Side-chain substitutions in a minibinder against a flavin reductase like protein

The target is a flavin reductase like domain-containing protein from Streptomyces tsukubensis.

Target sequence: MGSGTGITAEFREVMSQWASGVAVVTTTGQDRRSYGFTASSFTVVSLEPATVLVCLDRTAECAPAFGRSQWLAVSILGAGQREVARRFARKGHDKFAETDIEPGRFGAPLVSGAIGTLECRTVRHLPVGDHMVLIAEVHAAGPCESAVASGEGPLVYHRRAFHALGLDVRAS

Starting binder sequence: GDGDGDDSVEARLEEALENAASDYEAAFAWLRSSLKKADSPEQRAEVIRQFNETVEFVTKEFKEDLERALQ

Predicted complex (target, then binder):
């Protein structure tokens, strides 16, 4: 997201080894339009109350919407959803027109087929360098029935590429 | 709270009202969509149960927002 200077290139290389799940984070702006981005910087902060954080580039087209909205949703992507992940990582594309979406209980759209969904009330916006940290309390957690029935595992991000959880690490 | 314009009691009350209205609107939209998809009495009952839970939460948050706005 940010440009590299000195330590930054080395830092990005080291962090590329930190394997993560992949989520699409969404909201509905005050203009009633849907906004979203692909995140690998998503984690649990607390279990009681259930709280997560996600990091968003402050220069992203969607950043103003997330800065003002009350609610966000997190859709944890399955291995078959790498095209969705790529779509929400790009700028200037109508991300929602090409993506199957369901309404959330609190207004943020959910990505259909996700292996898990969270609907969260944003409680803090923290600017940190070139990113904004969104801290959000979880108020609904969706069952993953379609993903459970299919047996689909998570989409994984490692070395700047998308993977499925492997059957054999040497098969990659 | 303090006496600045956008942080006035009136401004905080208006924000609480706008947030609640948005939350109820989302809950109704979800209910309408979910009832269209429901194919059985059991599915409809579950949708209504989830809707009631959502409205209960939104109403609780709204009441708390009103109390904070009036302090």
């Amino acid at each position: 997201m940010g440009s590299g200077t000195g330590i930054t290139a080395e830092f990005r290389e080291v962090m590329s080894q930190w394997a993560s799940g992949v989520a699409v984070v969404t909201t509905t702006g005050q203009d009633r339009r849907s906004y979203g981005f692909t995140a690998s910087s998503f984690t649990v902060v607390s279990l009681e109350p259930a709280t997560v954080l996600v990091c968003l580039d402050r220069t992203a087209e969607c950043a103003p919407a997330f800065g003002r909205s009350q609610w966000l949703a997190v859709s944890i992507l399955g291995a078959g959803q790498r095209e969705v992940a790529r779509r929400f990582a790009r700028k200037g594309h109508d991300k929602f027109a090409e993506t199957d979406i369901e309404p959330g209980r609190f207004g943020a759209p959910l990505v259909s087929g996700a292996i898990g969904t969270l609907e969260c009330r944003t409680v803090r916006h923290l600017p940190v360098g070139d990113h904004m940290v969104l801290i959000a309390e979880v108020h609904a957690a969706g069952p993953c029935e379609s993903a459970v029935a299919s047996g689909e595992g998570p989409l994984v991000y490692h070395r700047r590429a998308f993977h499925a959880l492997g059957l054999d690490v040497r098969a990659s | 709270g303090d006496g600045d314009g956008d942080d006035s009691v009136e401004a905080r009350l208006e924000e609480a009202l706008e947030n609640a209205a948005s939350d109820y609107e989302a809950a109704f939209a979800w209910l309408r969509s979910s009832l269209k998809k429901a194919d059985s009495p059991e599915q409809r009952a579950e949708v209504i149960r989830q809707f009631n839970e959502t409205v209960e939460f939104v109403t609780k948050e709204f009441k708390e927002d009103l109390e904070r706005a009036l302090q």

All structures and binding outcomes described here come from computation, and none has been measured.

The first design carries p.Glu61Arg and p.Asp65Glu in the binder's second helix, and is predicted to be a neutral change. Both original residues form salt bridges with target Arg121. Arg61 instead sets a like charge against that arginine, although it packs there and hydrogen-bonds to target Gln70, which Glu65 only grazes. The salt bridges seem dispensable, or the new contacts offset them. The starting sequence remains the incumbent, the best design so far.

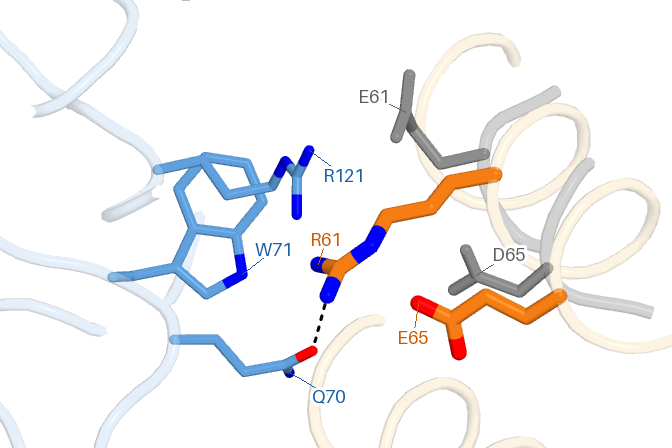
p.Glu61Arg and p.Asp65Glu near target Gln70, Trp71 and Arg121, with old side chains gray, new ones orange and target residues blue. In every panel, a dashed line is a polar contact in that particular model; the text goes by what most predictions agree on, which may be fewer bonds.

The computed outcome of p.Ser8Asp, p.Gln50Glu and p.Thr54Asn is a greatly destabilized complex, with no reliable binding geometry. In the incumbent, Ser8 makes no lasting contact, Gln50 hydrogen-bonds to and lies against target Arg105, and Thr54 rests on target Phe106. Asparagine lacks the methyl group that threonine can offer an aromatic ring, a possible cause that cannot be separated from the other substitutions.

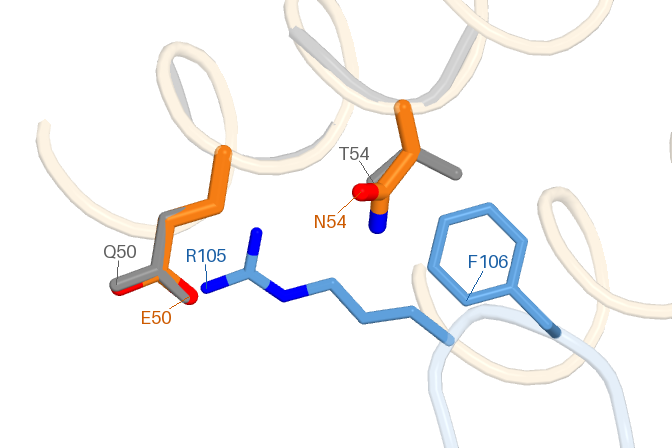
p.Thr54Asn and p.Gln50Glu, overlaid on the earlier pose, with target Arg105 and Phe106.

In the model, p.Thr54Gln with p.Phe57Tyr appears to compromise binding severely, leaving no credible pose. The incumbent's Thr54 and Phe57, a turn apart on the second helix, both touch target Phe106, and Phe57 also meets target Trp71 and His139. A longer amide and an added hydroxyl may be too polar or too bulky for this aromatic patch.

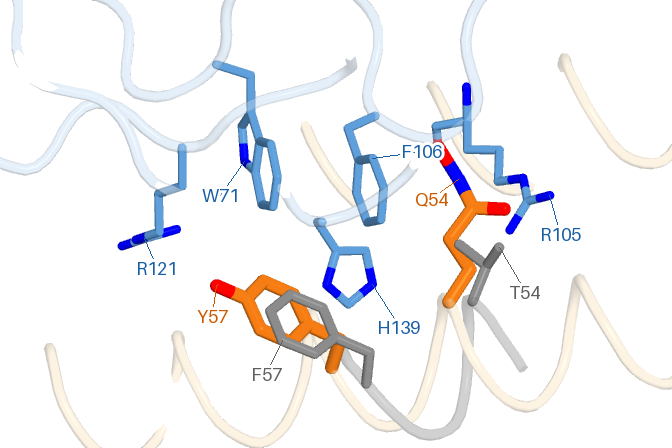
p.Phe57Tyr and p.Thr54Gln with target Trp71, Arg105, Phe106, Arg121 and His139.

The variant with p.Asn19Tyr and p.Trp30Met, both in the first helix, is expected to bind far less tightly than the incumbent, and its placement is uncertain. The binder gives up Asn19, which hydrogen-bonds to target Gln70, and Trp30, which lies on the target's Gly104 and Arg105. A flexible methionine probably cannot cover that surface as a flat indole does, though the large tyrosine could also be responsible.

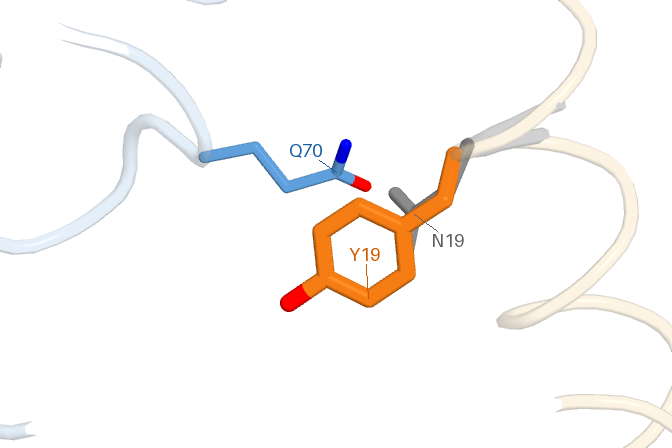
p.Asn19Tyr, overlaid on the earlier pose, beside target Gln70.

The pairing of p.Asn19Gln and p.Ser22Met is probably, by prediction, a better binder. Gln19 still leans on target Gln70 but no longer hydrogen-bonds to it. Whereas Ser22 has no steady partner, Met22 reaches target Gln30 and Arg32, whose aliphatic stems suit a long nonpolar side chain. That added packing is the likelier source of the gain, although it is not tested alone. This design becomes the incumbent.

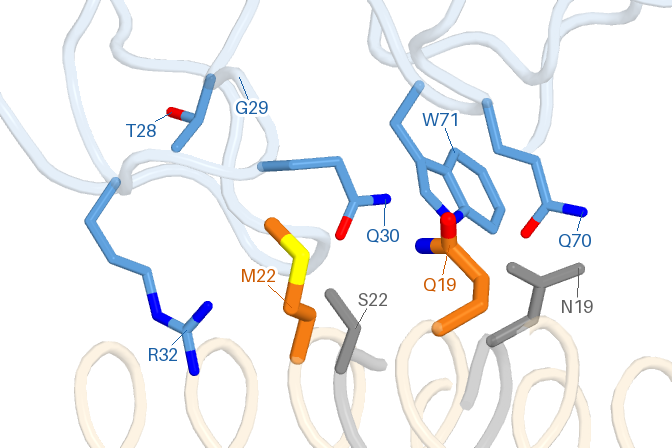
p.Asn19Gln and p.Ser22Met with target Gln30, Arg32, Gln70 and Trp71.

The modelled effect of p.Asp23Lys and p.Lys37Ile, in the first helix, is to destabilize the complex. Lys23 trades the aspartate's hydrogen bond to target Trp71 for one to Gln70, and Ile37 cannot keep the salt bridge that Lys37 makes with target Glu102 in the incumbent. Binder Glu15 gains a hydrogen bond to target Gln30, but binder Ala26 and Val58 come away from target Phe106, and Gln19 from target Gln70. The incumbent stands.

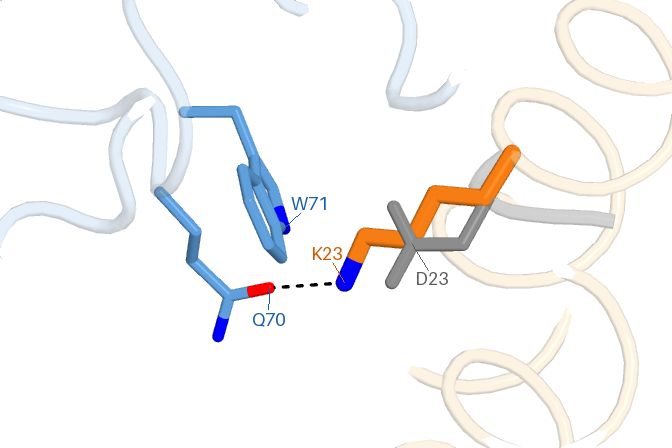
p.Asp23Lys with target Gln70 and Trp71.

According to the calculation, combining p.Ala26Ile, p.Lys37Gln and p.Gln50Asn appears to impair binding badly, and no dependable pose emerges. The incumbent's Ala26 sits against target Phe106, where a branched isoleucine may fit poorly. The design also removes the charge that pairs with target Glu102 and shortens a residue lying along target Arg105, so the blame cannot be assigned.

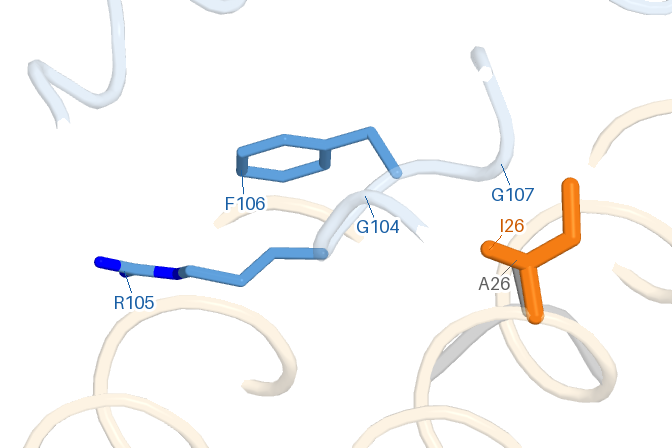
p.Ala26Ile, overlaid on the earlier pose, with target Gly104, Arg105, Phe106 and Gly107.

A variant bearing p.Glu18Gln and p.Ala26Glu should, on prediction, bind much more weakly than the incumbent, with no settled position on the target. Binder Glu18 only brushes target Gln30, so its amide counterpart seems a mild change. Glu26 is more suspect, since a carboxylate pressed against target Phe106 would shed water without an obvious partner.

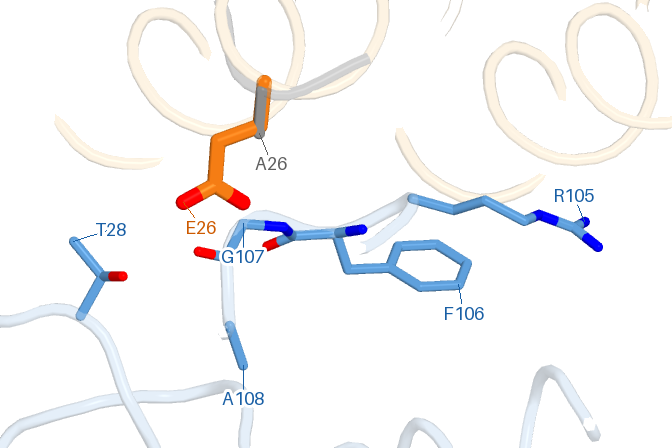
p.Ala26Glu, overlaid on the earlier pose, with target Thr28, Arg105, Phe106 and Gly107.

The design with p.Thr54Asp and p.Phe57Thr is predicted to be a much worse binder and finds no convincing pose. In the incumbent, Thr54 hydrogen-bonds to target Arg105 while packing against it and Phe106, and Phe57 spans target Trp71, Phe106, Arg121 and His139. Both replacements make this face more polar. Every design that replaces Thr54 fares very poorly, though always alongside other substitutions.

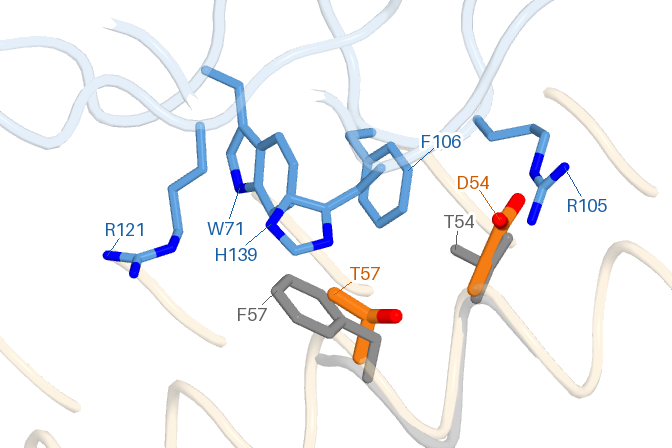
p.Phe57Thr and p.Thr54Asp, overlaid on the earlier pose, with target Trp71, Arg105, Phe106 and His139.

The computed result of p.Glu18Leu and p.Ala27Tyr is a sharply destabilized complex whose arrangement is unresolved. Neither original residue does much directly, with Glu18 skimming target Gln30 and Ala27 skimming target Arg105. A small residue can matter by leaving room, however, and a tyrosine at position 27 may obstruct the target's loop.

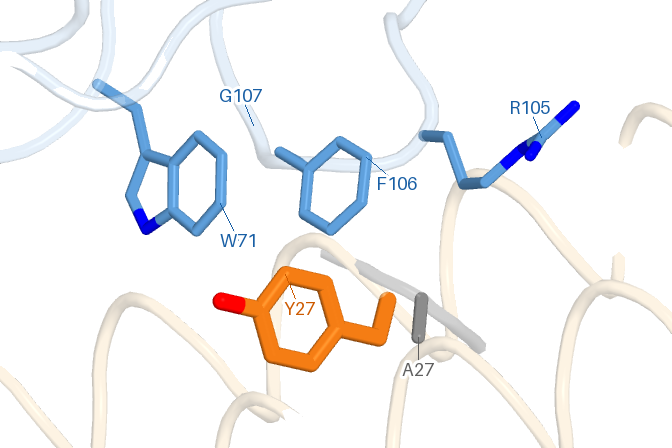
p.Ala27Tyr with target Trp71, Arg105, Phe106 and Gly107.

In the prediction, p.Asp23Glu with p.Val58Arg appears to weaken binding. Glu23 loses the hydrogen bond to target Trp71 and is only marginally in touch with it and Gln70. Arg58, on the second helix, keeps the valine's contact with target Phe106 and adds a hydrogen bond to its backbone. Yet binder Gln19, Ala26 and Thr54 lose packing on target Gln70, Phe106 and Arg105, respectively, suggesting that the longer side chains disturb the fit.

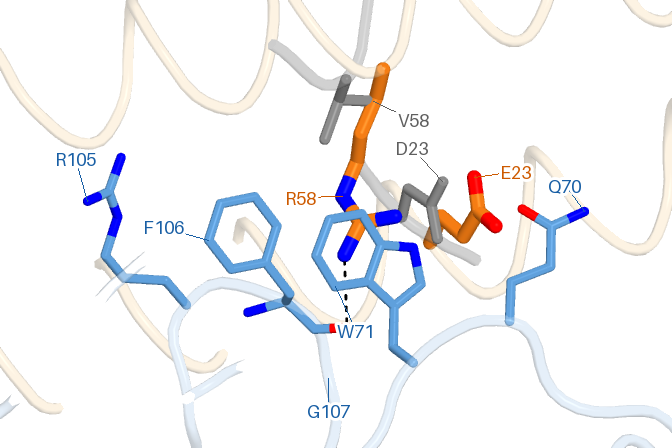
p.Val58Arg and p.Asp23Glu with target Gln70, Trp71, Arg105 and Phe106.

The p.Glu18Asp and p.Ala27Gly variant is expected to bind about as well as the incumbent, which is retained. Asp18 drops the faint contact with target Gln30, while Gly27 stays just within reach of target Arg105. Shrinking both residues is thus tolerated, consistent with bulk having been the difficulty with tyrosine at position 27.

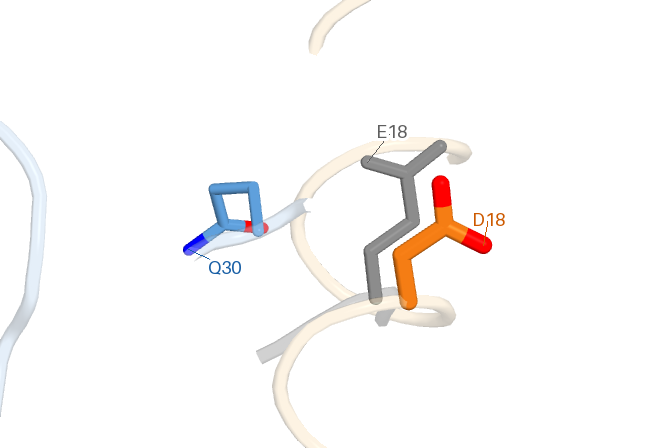
p.Glu18Asp beside target Gln30.

With p.Met22Gln and p.Glu25Tyr, the model indicates a probably worse binder. Gln22 keeps only a slight touch on target Gln30 in place of the methionine's packing on Gln30 and Arg32. Tyr25 hardly reaches target Arg32, with which Glu25 forms a salt bridge, and binder Val58 also leaves target Phe106. The arginine loses both its nonpolar cover and its countercharge, which plausibly explains the decline.

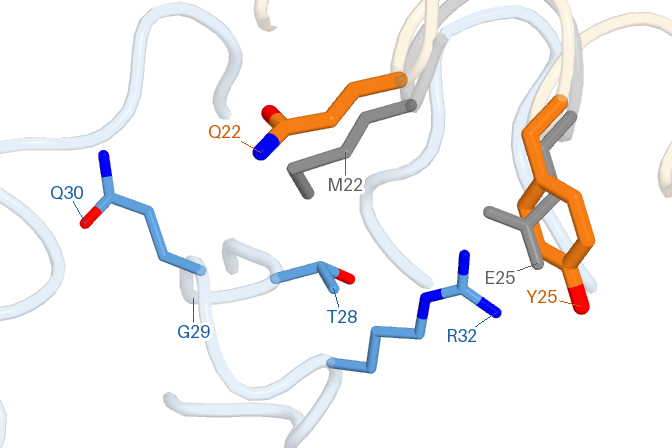
p.Met22Gln and p.Glu25Tyr with target Thr28, Gly29, Gln30 and Arg32.

The predicted outcome of p.Asp23Glu and p.Lys37Ile is a less stable complex. Here Glu23 preserves the hydrogen bond to target Trp71 and packs against the ring, but Ile37 again forfeits the salt bridge to target Glu102. Binder Thr54 and Val58 also lose packing on target Arg105 and Phe106. The missing charge pair is a reasonable suspect, although the earlier design containing Glu23 also falls behind with Lys37 intact.

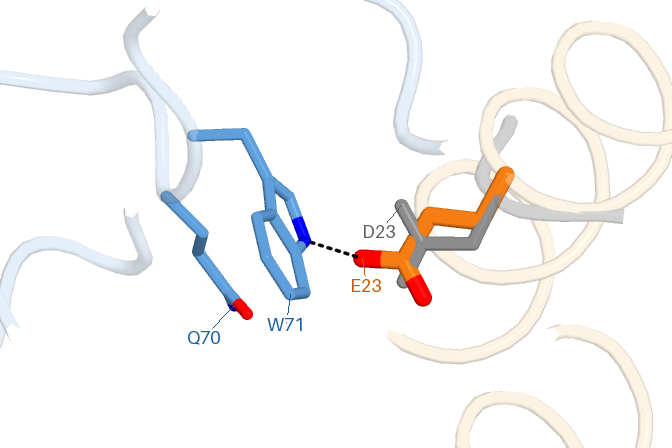
p.Asp23Glu with target Gln70 and Trp71.

As modelled, p.Ala29Val with p.Phe57Val appears to boost binding. Val29, in the first helix, just reaches target Pro103, where alanine has no regular contact. Val57 keeps the phenylalanine's contacts with target Trp71, Phe106 and His139 and gives up that with Arg121. An aromatic ring is therefore unnecessary here, and a compact nonpolar group seems sufficient, though the contacts do not clearly explain the gain. Both substitutions pass into the new incumbent.

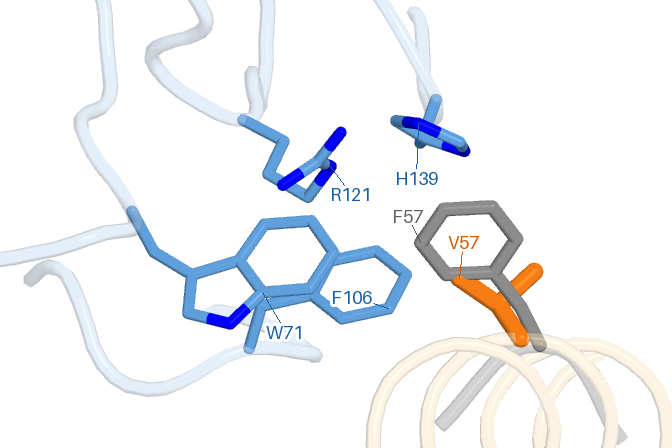
p.Phe57Val with target Trp71, Phe106, Arg121 and His139.

The variant carrying p.Met22Arg and p.Glu56Asp is expected to bind far less tightly than the incumbent, and the model cannot place it reliably. Binder Glu56 has no persistent target contact, whereas Met22 lies on target Gln30 and Arg32. Arginine there would bring a positive charge up to another, so repulsion is plausible, although aspartate might also weaken the second helix.

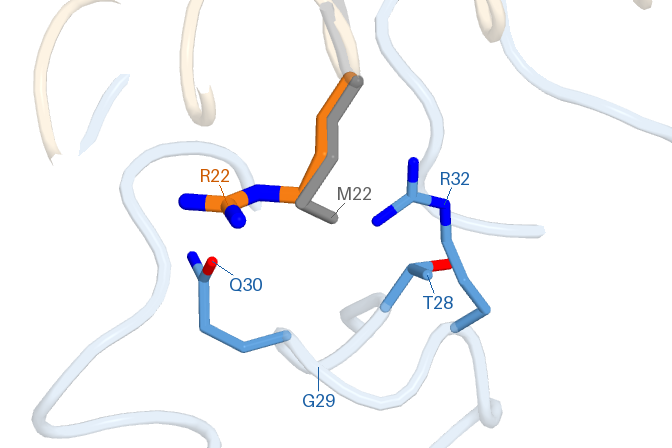
p.Met22Arg, overlaid on the earlier pose, with target Gln30 and Arg32.

The combination of p.Ala26Ser, p.Phe28Leu and p.Glu61Gln is probably a better binder in the model. Ser26 stays against target Phe106, and position 28 remains clear of the target. Gln61 keeps the packing on target Arg121 and exchanges the salt bridge for a hydrogen bond. Binder Gln50 and Val57 lose packing on target Arg105 and Trp71, so the contacts offer no evident reason for the improvement. All three substitutions are carried forward as the incumbent.

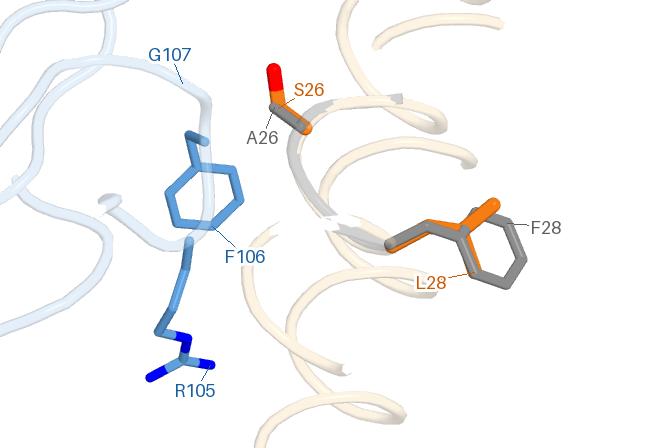
p.Ala26Ser and p.Phe28Leu with target Arg105, Phe106 and Gly107.

The computed effect of p.Ser26Phe and p.Gln50Glu is to destabilize the complex. Phe26 extends the serine's contact with target Phe106 to Thr28 and Gly107, while Glu50 retains the backbone hydrogen bond with target Arg105. A large residue can thus be accommodated at position 26, but its wider contact may come with strain, and the new charge at position 50 could also contribute. The incumbent is kept.

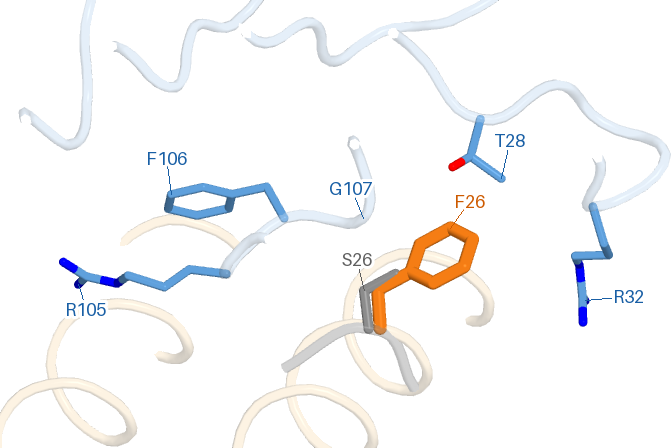
p.Ser26Phe with target Thr28, Arg32, Phe106 and Gly107.

The best design overall carries p.Asn19Gln, p.Ser22Met, p.Ala26Ser, p.Phe28Leu, p.Ala29Val, p.Phe57Val and p.Glu61Gln. It is predicted to bind far better than the starting sequence, with a confidently modelled interface.

Final binder sequence: GDGDGDDSVEARLEEALEQAAMDYESALVWLRSSLKKADSPEQRAEVIRQFNETVEVVTKQFKEDLERALQ

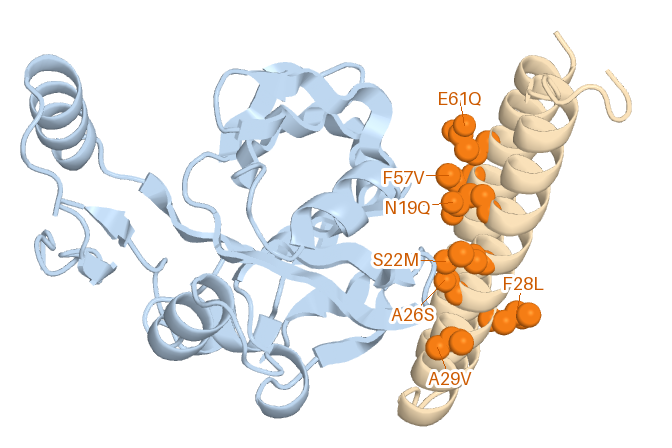
The final complex, with the target pale blue, the binder pale orange and the side chains that differ from the start as orange spheres.

The predictions favor a binder whose two helices close around the target's loop at Arg105 and Phe106. Target Phe106 is best met by compact side chains: serine or alanine at binder position 26, threonine at 54, and valine at 57 and 58, with Val57 also touching target His139. Target Arg105 is held by the packing of binder Trp30, hydrogen bonds involving Gln50 and Thr54, and a salt bridge from Glu53.

Around this core, the favored binder offers Met22 and Glu25 to target Arg32, Asp23 to target Trp71, Lys37 to target Glu102, and Gln19 to target Gln70. A neutral Gln61 suffices for target Arg121. Because substitutions are always tested in groups, these preferences are inferences. The predictions argue against bulk at binder positions 26 and 27, an acid at 26, polar replacements at 54 and 57, glutamine or arginine in place of Met22, a longer side chain at 23, and removal of the charges at 25 and 37.